# Reviewing a minibinder against an Amycolatopsis acyl carrier protein

The starting design is an 84-residue helical minibinder that rests its first and fourth helices against an acyl carrier protein from Amycolatopsis.

Target sequence: MPSSHPAPAAEEIFDLLTEIGLDAETLAEADSSTRLRADLALSSVETTDLQLELTARFGLAVNLWDTEDYTLGQLAELAGAAVSR

Starting design: SISEERLEVIIIAFAQQIIEELGAEDDEEVAEKLENVKASSGRAKIEAGIELLEELIEKVKDSDNEEMEEMILDFIEYMKEFLA

Computed backbone of the complex, before any changes:
Amino acid sequence: MPSSHPAPAAEEIFDLLTEIGLDAETLAEADSSTRLRADLALSSVETTDLQLELTARFGLAVNLWDTEDYTLGQLAELAGAAVSR
Amino acid sequence: SISEERLEVIIIAFAQQIIEELGAEDDEEVAEKLENVKASSGRAKIEAGIELLEELIEKVKDSDNEEMEEMILDFIEYMKEFLA
């Protein structure tokens, strides 16, 4: 294969949430269906920090303030797609 | 907890996104307060950021967007606790 498709960024999303400050107990219960606002209850500061880091690390431009409450799986898929371009 | 330097970056990013969502880029008071945030450093930048966000809340009330109002209030609370 001339180039491999990048692996999903799920592990990197978990690492990023840890760096932002979510505790290990919260993240241990999280999976791909975990929602940012409904399940993780990110503050406005944490959400903005995450949005900035998604751009910096993956080139992903996403509006986390949108009415859609993204899941970790959706973010990982979007991040992987952004890096693949 | 995030550093003061990181919070300074986050404040500007958050404020600029709210300004864009409100279409308030040309509002003279908003533009002046945003410029003051950008020109300030340290605790003064955080204080100036609170002033800007308090102005933005008044505009959000006019747009009847309760979710955005709550997000801005949450951000202001964080900043005030950071300064305490």

Nothing here has been tested at the bench, so all structures and effects on binding are computed.

On binder helix 1, Arg6 forms salt bridges with target Asp49 and Glu53. Ile10 lies against target Val45, Thr48 and Asp49, Ala13 against target Leu52, and Phe14 against target Trp65. Gln17 also touches that tryptophan and hydrogen-bonds to target Gln51 and Asn63.

On binder helix 4, Glu67 pairs with target Arg37. Met71 and Asp74 hydrogen-bond to target Ser44, and Met71 also reaches target Trp65. Phe75 covers target Ser44 and Val45, with Tyr78 also against the valine.

Each step makes substitutions in the running best, initially this design, and is compared with it.

## The polar contacts and the core of helix 1

For Arg6Phe/Gln17Glu/Glu67Lys, the model predicts severely impaired binding. The complex cannot be placed reliably, so explanations rest on chemistry alone. Phenylalanine cannot replace the arginine's salt bridges, glutamate lacks glutamine's hydrogen-bond donor, and lysine would bring a like charge toward target Arg37.

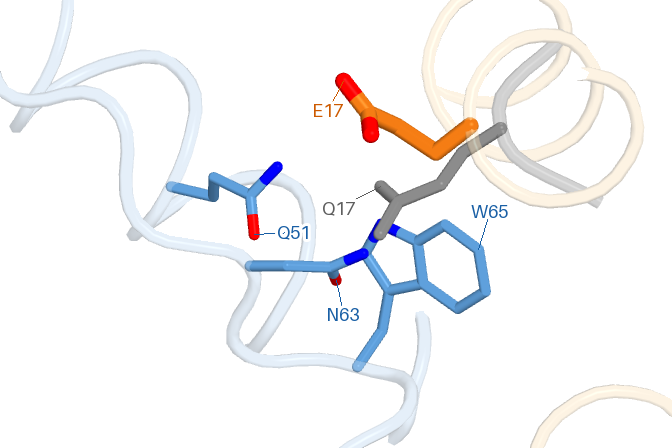
Gln17Glu beside target Gln51, Asn63 and Trp65, with the old side chain gray, the new one orange and target residues blue. In every panel, a dashed line is a polar contact in that particular model; a bond that most other predictions lack is treated as absent in the text.

The computed outcome of Phe14Met/Glu21Pro/Phe75Tyr is a less stable complex. Tyr75 adds hydrogen bonds to target Thr48 and the Ser44 backbone, but Met14 leaves target Trp65 and only grazes Thr48. Binder Gln17 loses its contacts too, perhaps because proline distorts the helix one turn away.

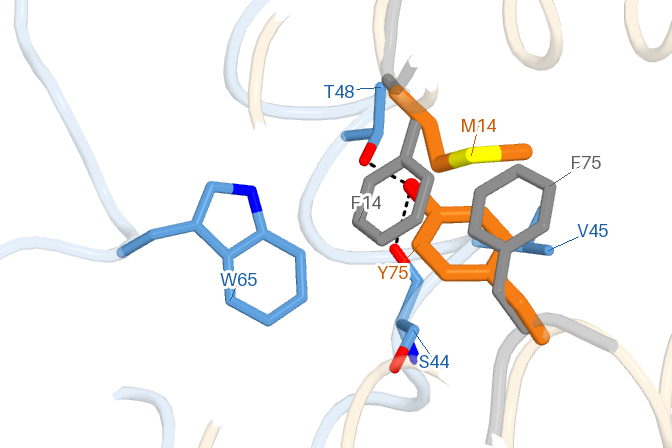
Phe75Tyr and Phe14Met with target Ser44, Val45, Thr48 and Trp65.

If we introduce Leu7Ser/Ile10Met, we can expect looser binding. Ser7 gives up a faint touch on target Val45, while Met10 keeps the isoleucine's contacts and extends to target Leu52. On the other helix, binder Asp74 lets go of target Ser44, a loss that may outweigh the added packing.

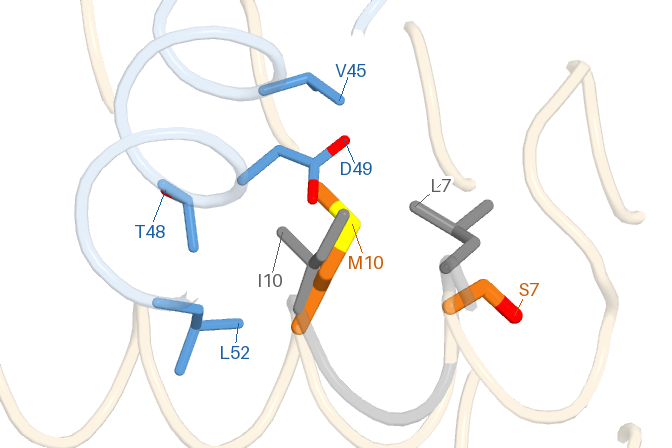
Ile10Met and Leu7Ser with target Val45, Thr48, Asp49 and Leu52.

In the Val9Tyr/Glu21Leu/Asp74Leu variant, the predicted interaction is greatly weakened. Tyr9 settles against target Leu52, but neither new leucine holds a contact, and binder Gln17 loses its bond to target Asn63. Leucine cannot accept the hydrogen bonds that Asp74 takes from target Ser44, which is a likely cost.

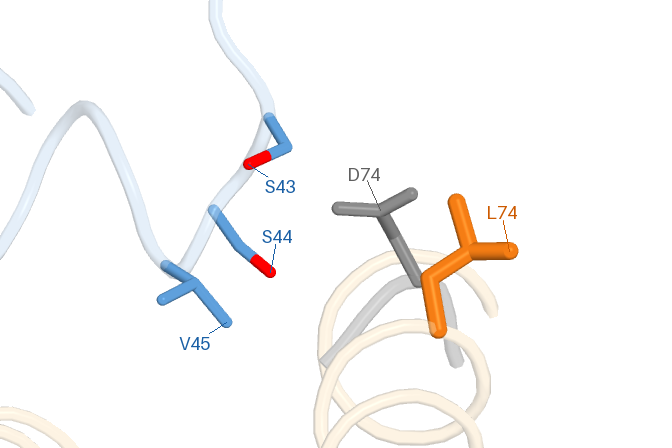
Asp74Leu near target Ser43, Ser44 and Val45.

With Leu7Ser/Phe14Leu/Gln17Met, modelled binding is badly impaired, and no dependable arrangement of the complex emerges. The substitutions remove both an aromatic ring beside target Trp65 and the amide that bonds to target Gln51 and Asn63, and either loss could matter.

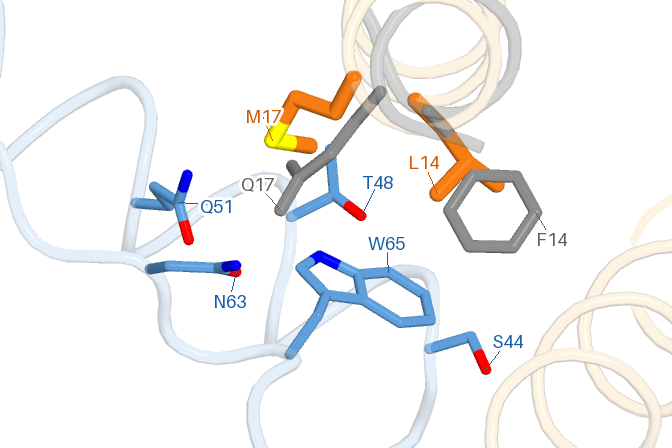
Gln17Met and Phe14Leu with target Ser44, Thr48, Gln51, Asn63 and Trp65.

## Target Arg37 and the helix bearing Asp49

Asp26Lys/Gly49Ala/Glu67Phe is predicted to stabilize the complex, and it becomes the running best. Binder position 67 trades its salt bridge with target Arg37 for packing against both that arginine and Trp65, while binder Gln17 slips off the tryptophan. An aromatic face plausibly suits both a guanidinium group and an indole. Binder Lys26 and Ala49 make no lasting target contact, but could contribute through the fold, since alanine favors a helix more than glycine does.

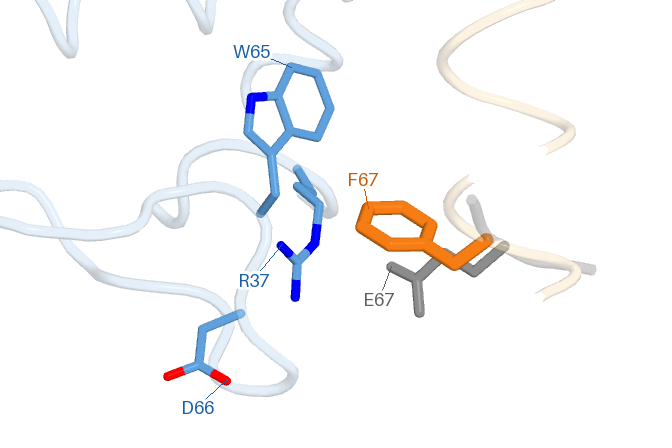
Glu67Phe with target Arg37, Trp65 and Asp66.

Introducing Arg6His/Leu7His/Ile10Met is expected to loosen binding sharply. Met10 keeps the isoleucine's partners and a few contacts appear elsewhere, but His7 is out of touch and His6 merely brushes target Asp49. Shorter and mostly uncharged, histidine seems a poor stand-in for an arginine that bridges target Asp49 and Glu53.

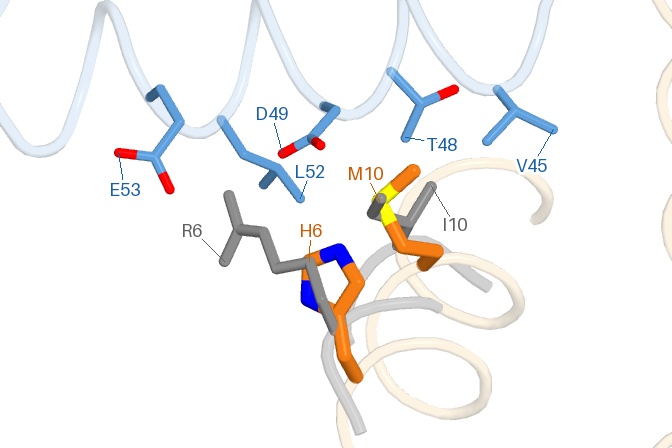
Ile10Met and Arg6His with target Val45, Thr48, Asp49, Leu52 and Glu53.

In the Ile10Leu/Glu21Asn/Tyr78Lys variant, the computed interaction is strengthened, and all three substitutions carry forward. Leu10 releases target Val45 but stays on Thr48 and Asp49, and Lys78 lies against that valine as the tyrosine did. Where Glu21 had no steady partner, Asn21 takes over the bond to target Asn63 from binder Gln17. Binder Phe14, Gln17 and Met71 gain packing on target Thr48, Trp65 and Ser44 respectively, suggesting a snugger fit that no single substitution can claim.

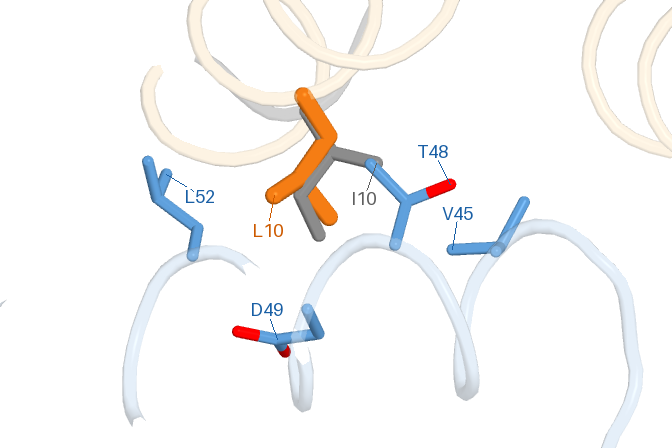
Ile10Leu with target Val45, Thr48, Asp49 and Leu52.

## Around target Ser44, Thr48 and Gln51

The model gives strongly impaired binding for Gln17Met/Asp74Ser. Met17 still touches target Trp65 but cannot keep the hydrogen bond to Gln51, and Ser74 hardly reaches target Ser44. Binder Asn21 also loses target Asn63. Polar bonds vanish on both helices, and packing apparently cannot compensate.

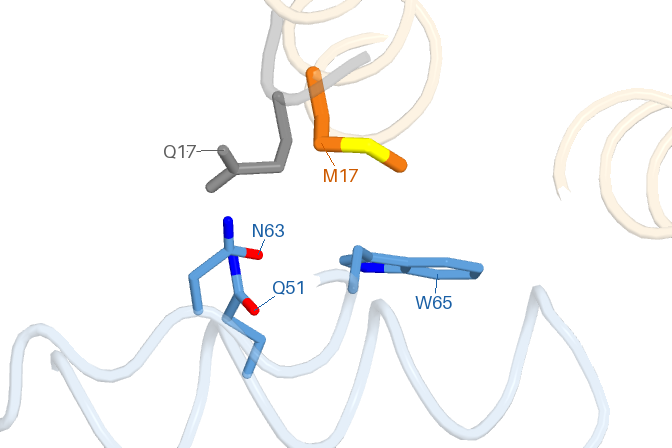
Gln17Met with target Gln51, Asn63 and Trp65.

The predicted outcome of Leu10Gln/Ala13Gln/Asn65Ser is a heavily destabilized complex. Gln10 hydrogen-bonds to target Asp49, and Gln13 presses on target Thr48 and Leu52, which the alanine only skimmed. Binder Phe14 loses target Thr48, and binder Ser65 drops a marginal contact with target Trp65. Partly burying these amides may cost more than their contacts return.

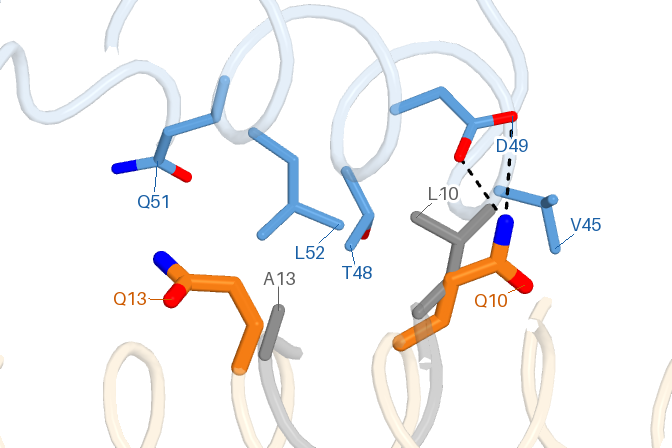
Leu10Gln and Ala13Gln with target Val45, Thr48, Asp49, Gln51 and Leu52.

If we introduce Leu10Phe/Ala13Gly/Met71Leu, we should expect much looser binding. The binder finds no trustworthy position, so the contacts offer no explanation. Phenylalanine might crowd target Thr48 and Asp49, glycine might loosen helix 1, and branched leucine might fit poorly where methionine spans target Ser44 and Trp65.

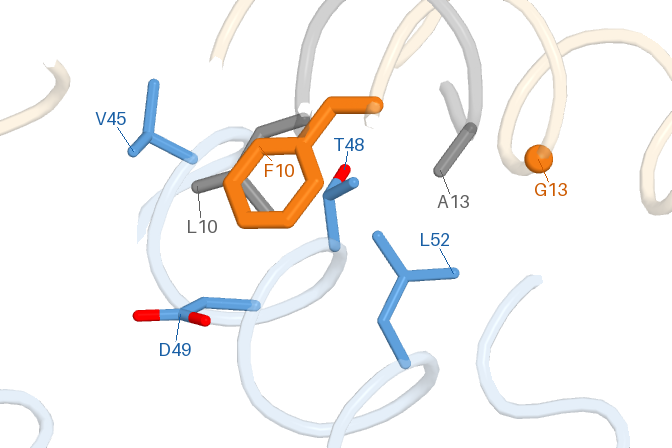
Leu10Phe and Ala13Gly with target Val45, Thr48, Asp49 and Leu52.

In the Phe14Leu/Phe75Trp variant, the modelled interaction is far weaker. Leu14 keeps target Trp65 but leaves Thr48, which Trp75 now touches and hydrogen-bonds. Binder Gln17 shifts its hydrogen bond from target Gln51 to the Thr48 backbone. As with tyrosine, extra bonding at position 75 fails to rescue a design lacking Phe14, though the larger ring may carry its own cost.

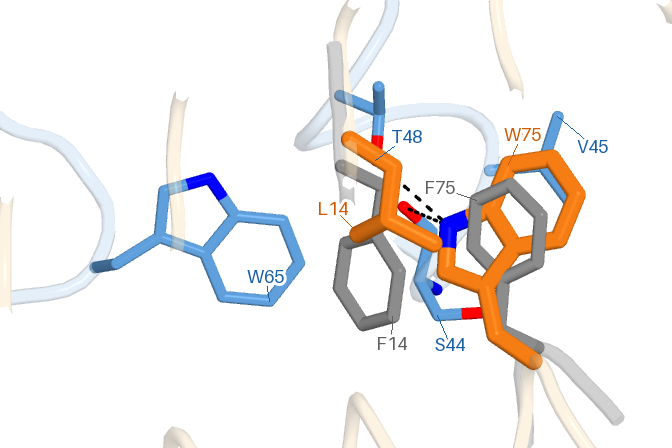
Phe75Trp and Phe14Leu with target Ser44, Val45, Thr48 and Trp65.

## The loop around target Trp65

For Phe14Leu/Gln17Arg/Met68Phe, the prediction is greatly impaired binding. All three new side chains contact target Trp65, which Met68 had only grazed. However, Leu14 again misses target Thr48, and Arg17 lacks the bond to target Gln51. Surrounding the tryptophan does not appear to make up for losing hold of the target helix.

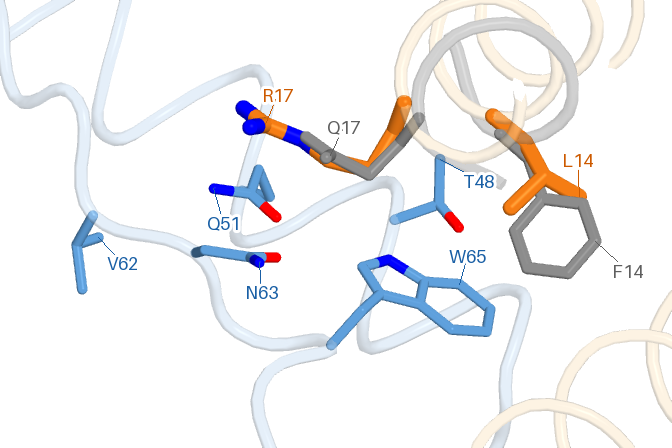
Gln17Arg and Phe14Leu with target Thr48, Gln51, Val62, Asn63 and Trp65.

Ile2Asn/Ala13Asn/Phe67Met is computed to destabilize the complex severely. Asn2 loses a light touch on target Val45, Asn13 meets target Thr48, and Met67 retains target Arg37 and Trp65 while adding Asp66. These contacts do not explain so large a drop. The missing aromatic face, or asparagine's low helix propensity at position 13, might.

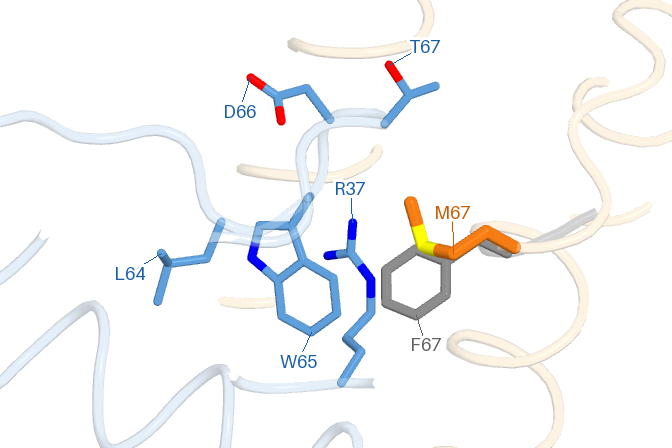
Phe67Met with target Arg37, Leu64, Trp65, Asp66 and Thr67.

With Val60Ala/Met68Leu introduced, we can expect tighter binding, and this variant becomes the running best. Leu68 turns the methionine's glancing contact with target Trp65 into real packing, and binder Ile18 joins it there. A compact aliphatic side chain plausibly completes the nonpolar pocket around the indole. Position 60 is off the interface before and after, though Ala60 may help indirectly.

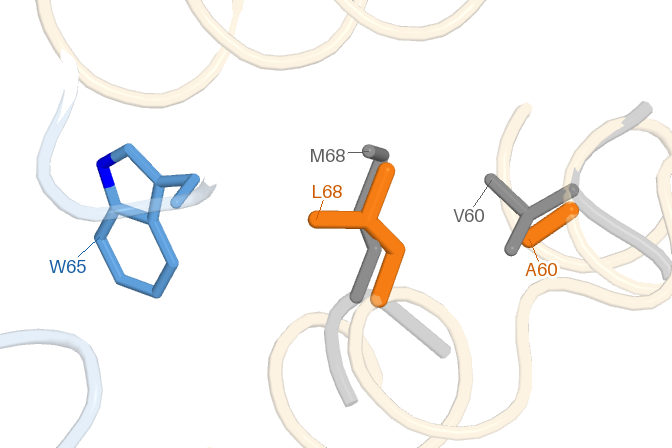
Met68Leu and Val60Ala, with target Trp65.

In the Phe14Tyr/Asn21His/Met71Tyr variant, the predicted interaction is markedly weaker. Tyr14 stays on target Thr48 but loses Trp65, and His21 exchanges the bond to target Asn63 for contact with that tryptophan. Tyr71 reaches target Thr47 and bonds to Thr48, but lacks the methionine's backbone bond to target Ser44. Despite new hydrogen bonds elsewhere, the added bulk may disturb a close fit.

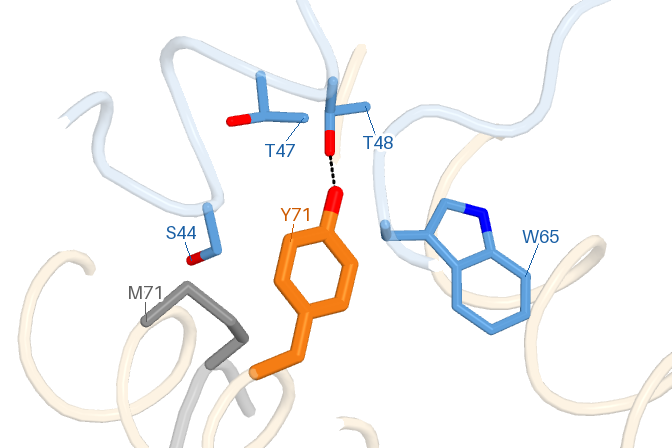
Met71Tyr with target Ser44, Thr47, Thr48 and Trp65.

Modelling Asn21Asp/Phe67Ile gives substantially impaired binding. Asp21 keeps the hydrogen bond to target Asn63, whereas Ile67 leaves target Arg37 and Trp65 for Thr67. Binder Phe75 also loses its backbone bond to target Ser44. This again suggests that position 67 needs its ring, although a new negative charge facing an acidic target could share the blame.

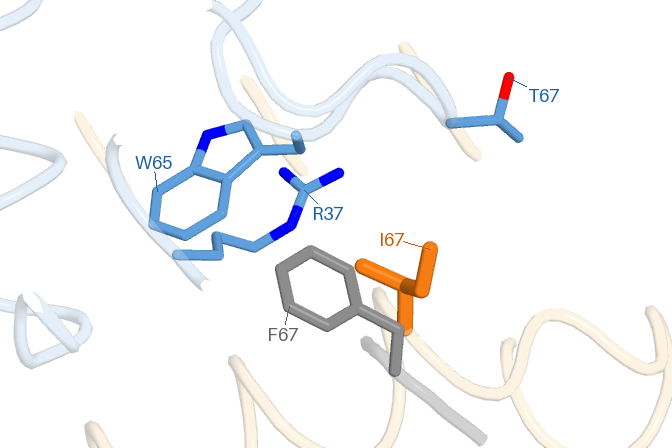
Phe67Ile with target Arg37, Trp65 and Thr67.

Glu47Arg/Met71Gln leaves the computed stability of the complex about unchanged, so the running best stands. Binder position 47 remains out of contact. Gln71, unbranched and similar in length to methionine, keeps the backbone bond to target Ser44 and the packing on Ser44 and Trp65, though binder Ile18 loses the tryptophan. Shape may count for more than polarity here.

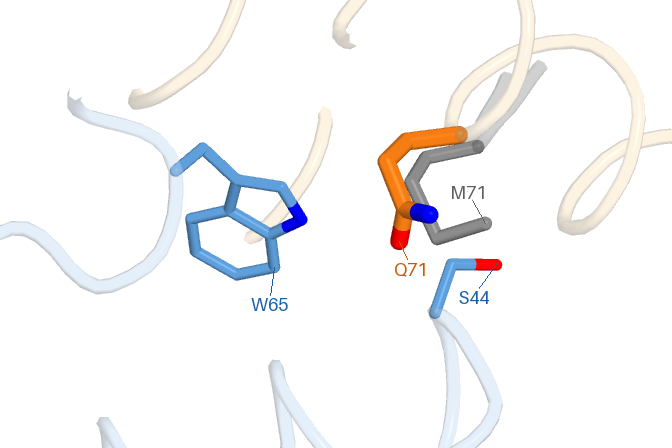
Met71Gln with target Ser44 and Trp65.

## What the target wants from a binder

The best design overall carries Ile10Leu/Glu21Asn/Asp26Lys/Gly49Ala/Val60Ala/Glu67Phe/Met68Leu/Tyr78Lys. It is predicted to bind far better than the starting design, with a confidently modelled interface.

Final design: SISEERLEVLIIAFAQQIIENLGAEKDEEVAEKLENVKASSGRAKIEAAIELLEELIEKAKDSDNEFLEEMILDFIEKMKEFLA

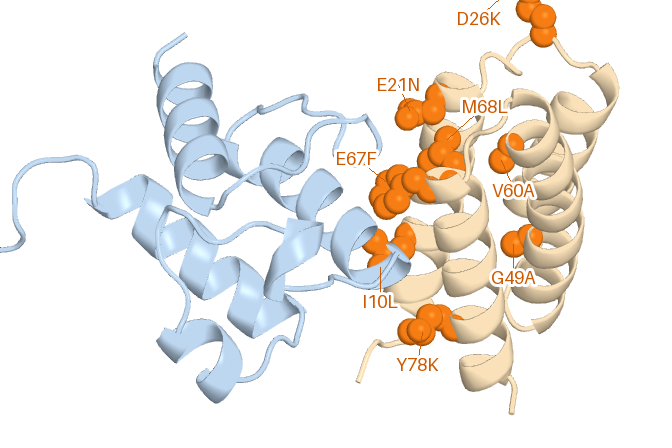
The whole final complex, with the target pale blue, the binder pale orange and side chains that differ from the start as orange spheres.

Because substitutions always come in groups, the preferences of single positions are inferences. The predictions favor enclosing target Trp65 with binder Phe14, Ile18, Phe67, Leu68 and Met71. Phenylalanine is preferred at 14, where it also reaches target Thr48, and at 67, where it also meets target Arg37. Position 71 suits a long, unbranched side chain, either methionine or glutamine.

Along the target helix, the predictions favor leucine at binder position 10 and a small alanine at 13 over Thr48, Asp49 and Leu52, with binder Phe75 and Lys78 against target Val45. Around this packing, they favor matched polar partners: binder Arg6 for target Asp49 and Glu53, Gln17 for target Gln51, Asn21 for target Asn63, and Asp74 for target Ser44.

They argue against replacing those polar side chains, putting amides at binder positions 10 and 13, enlarging 71 or 75, or giving up the phenylalanines at 14 and 67. New contacts are a poor guide when they come at the expense of these.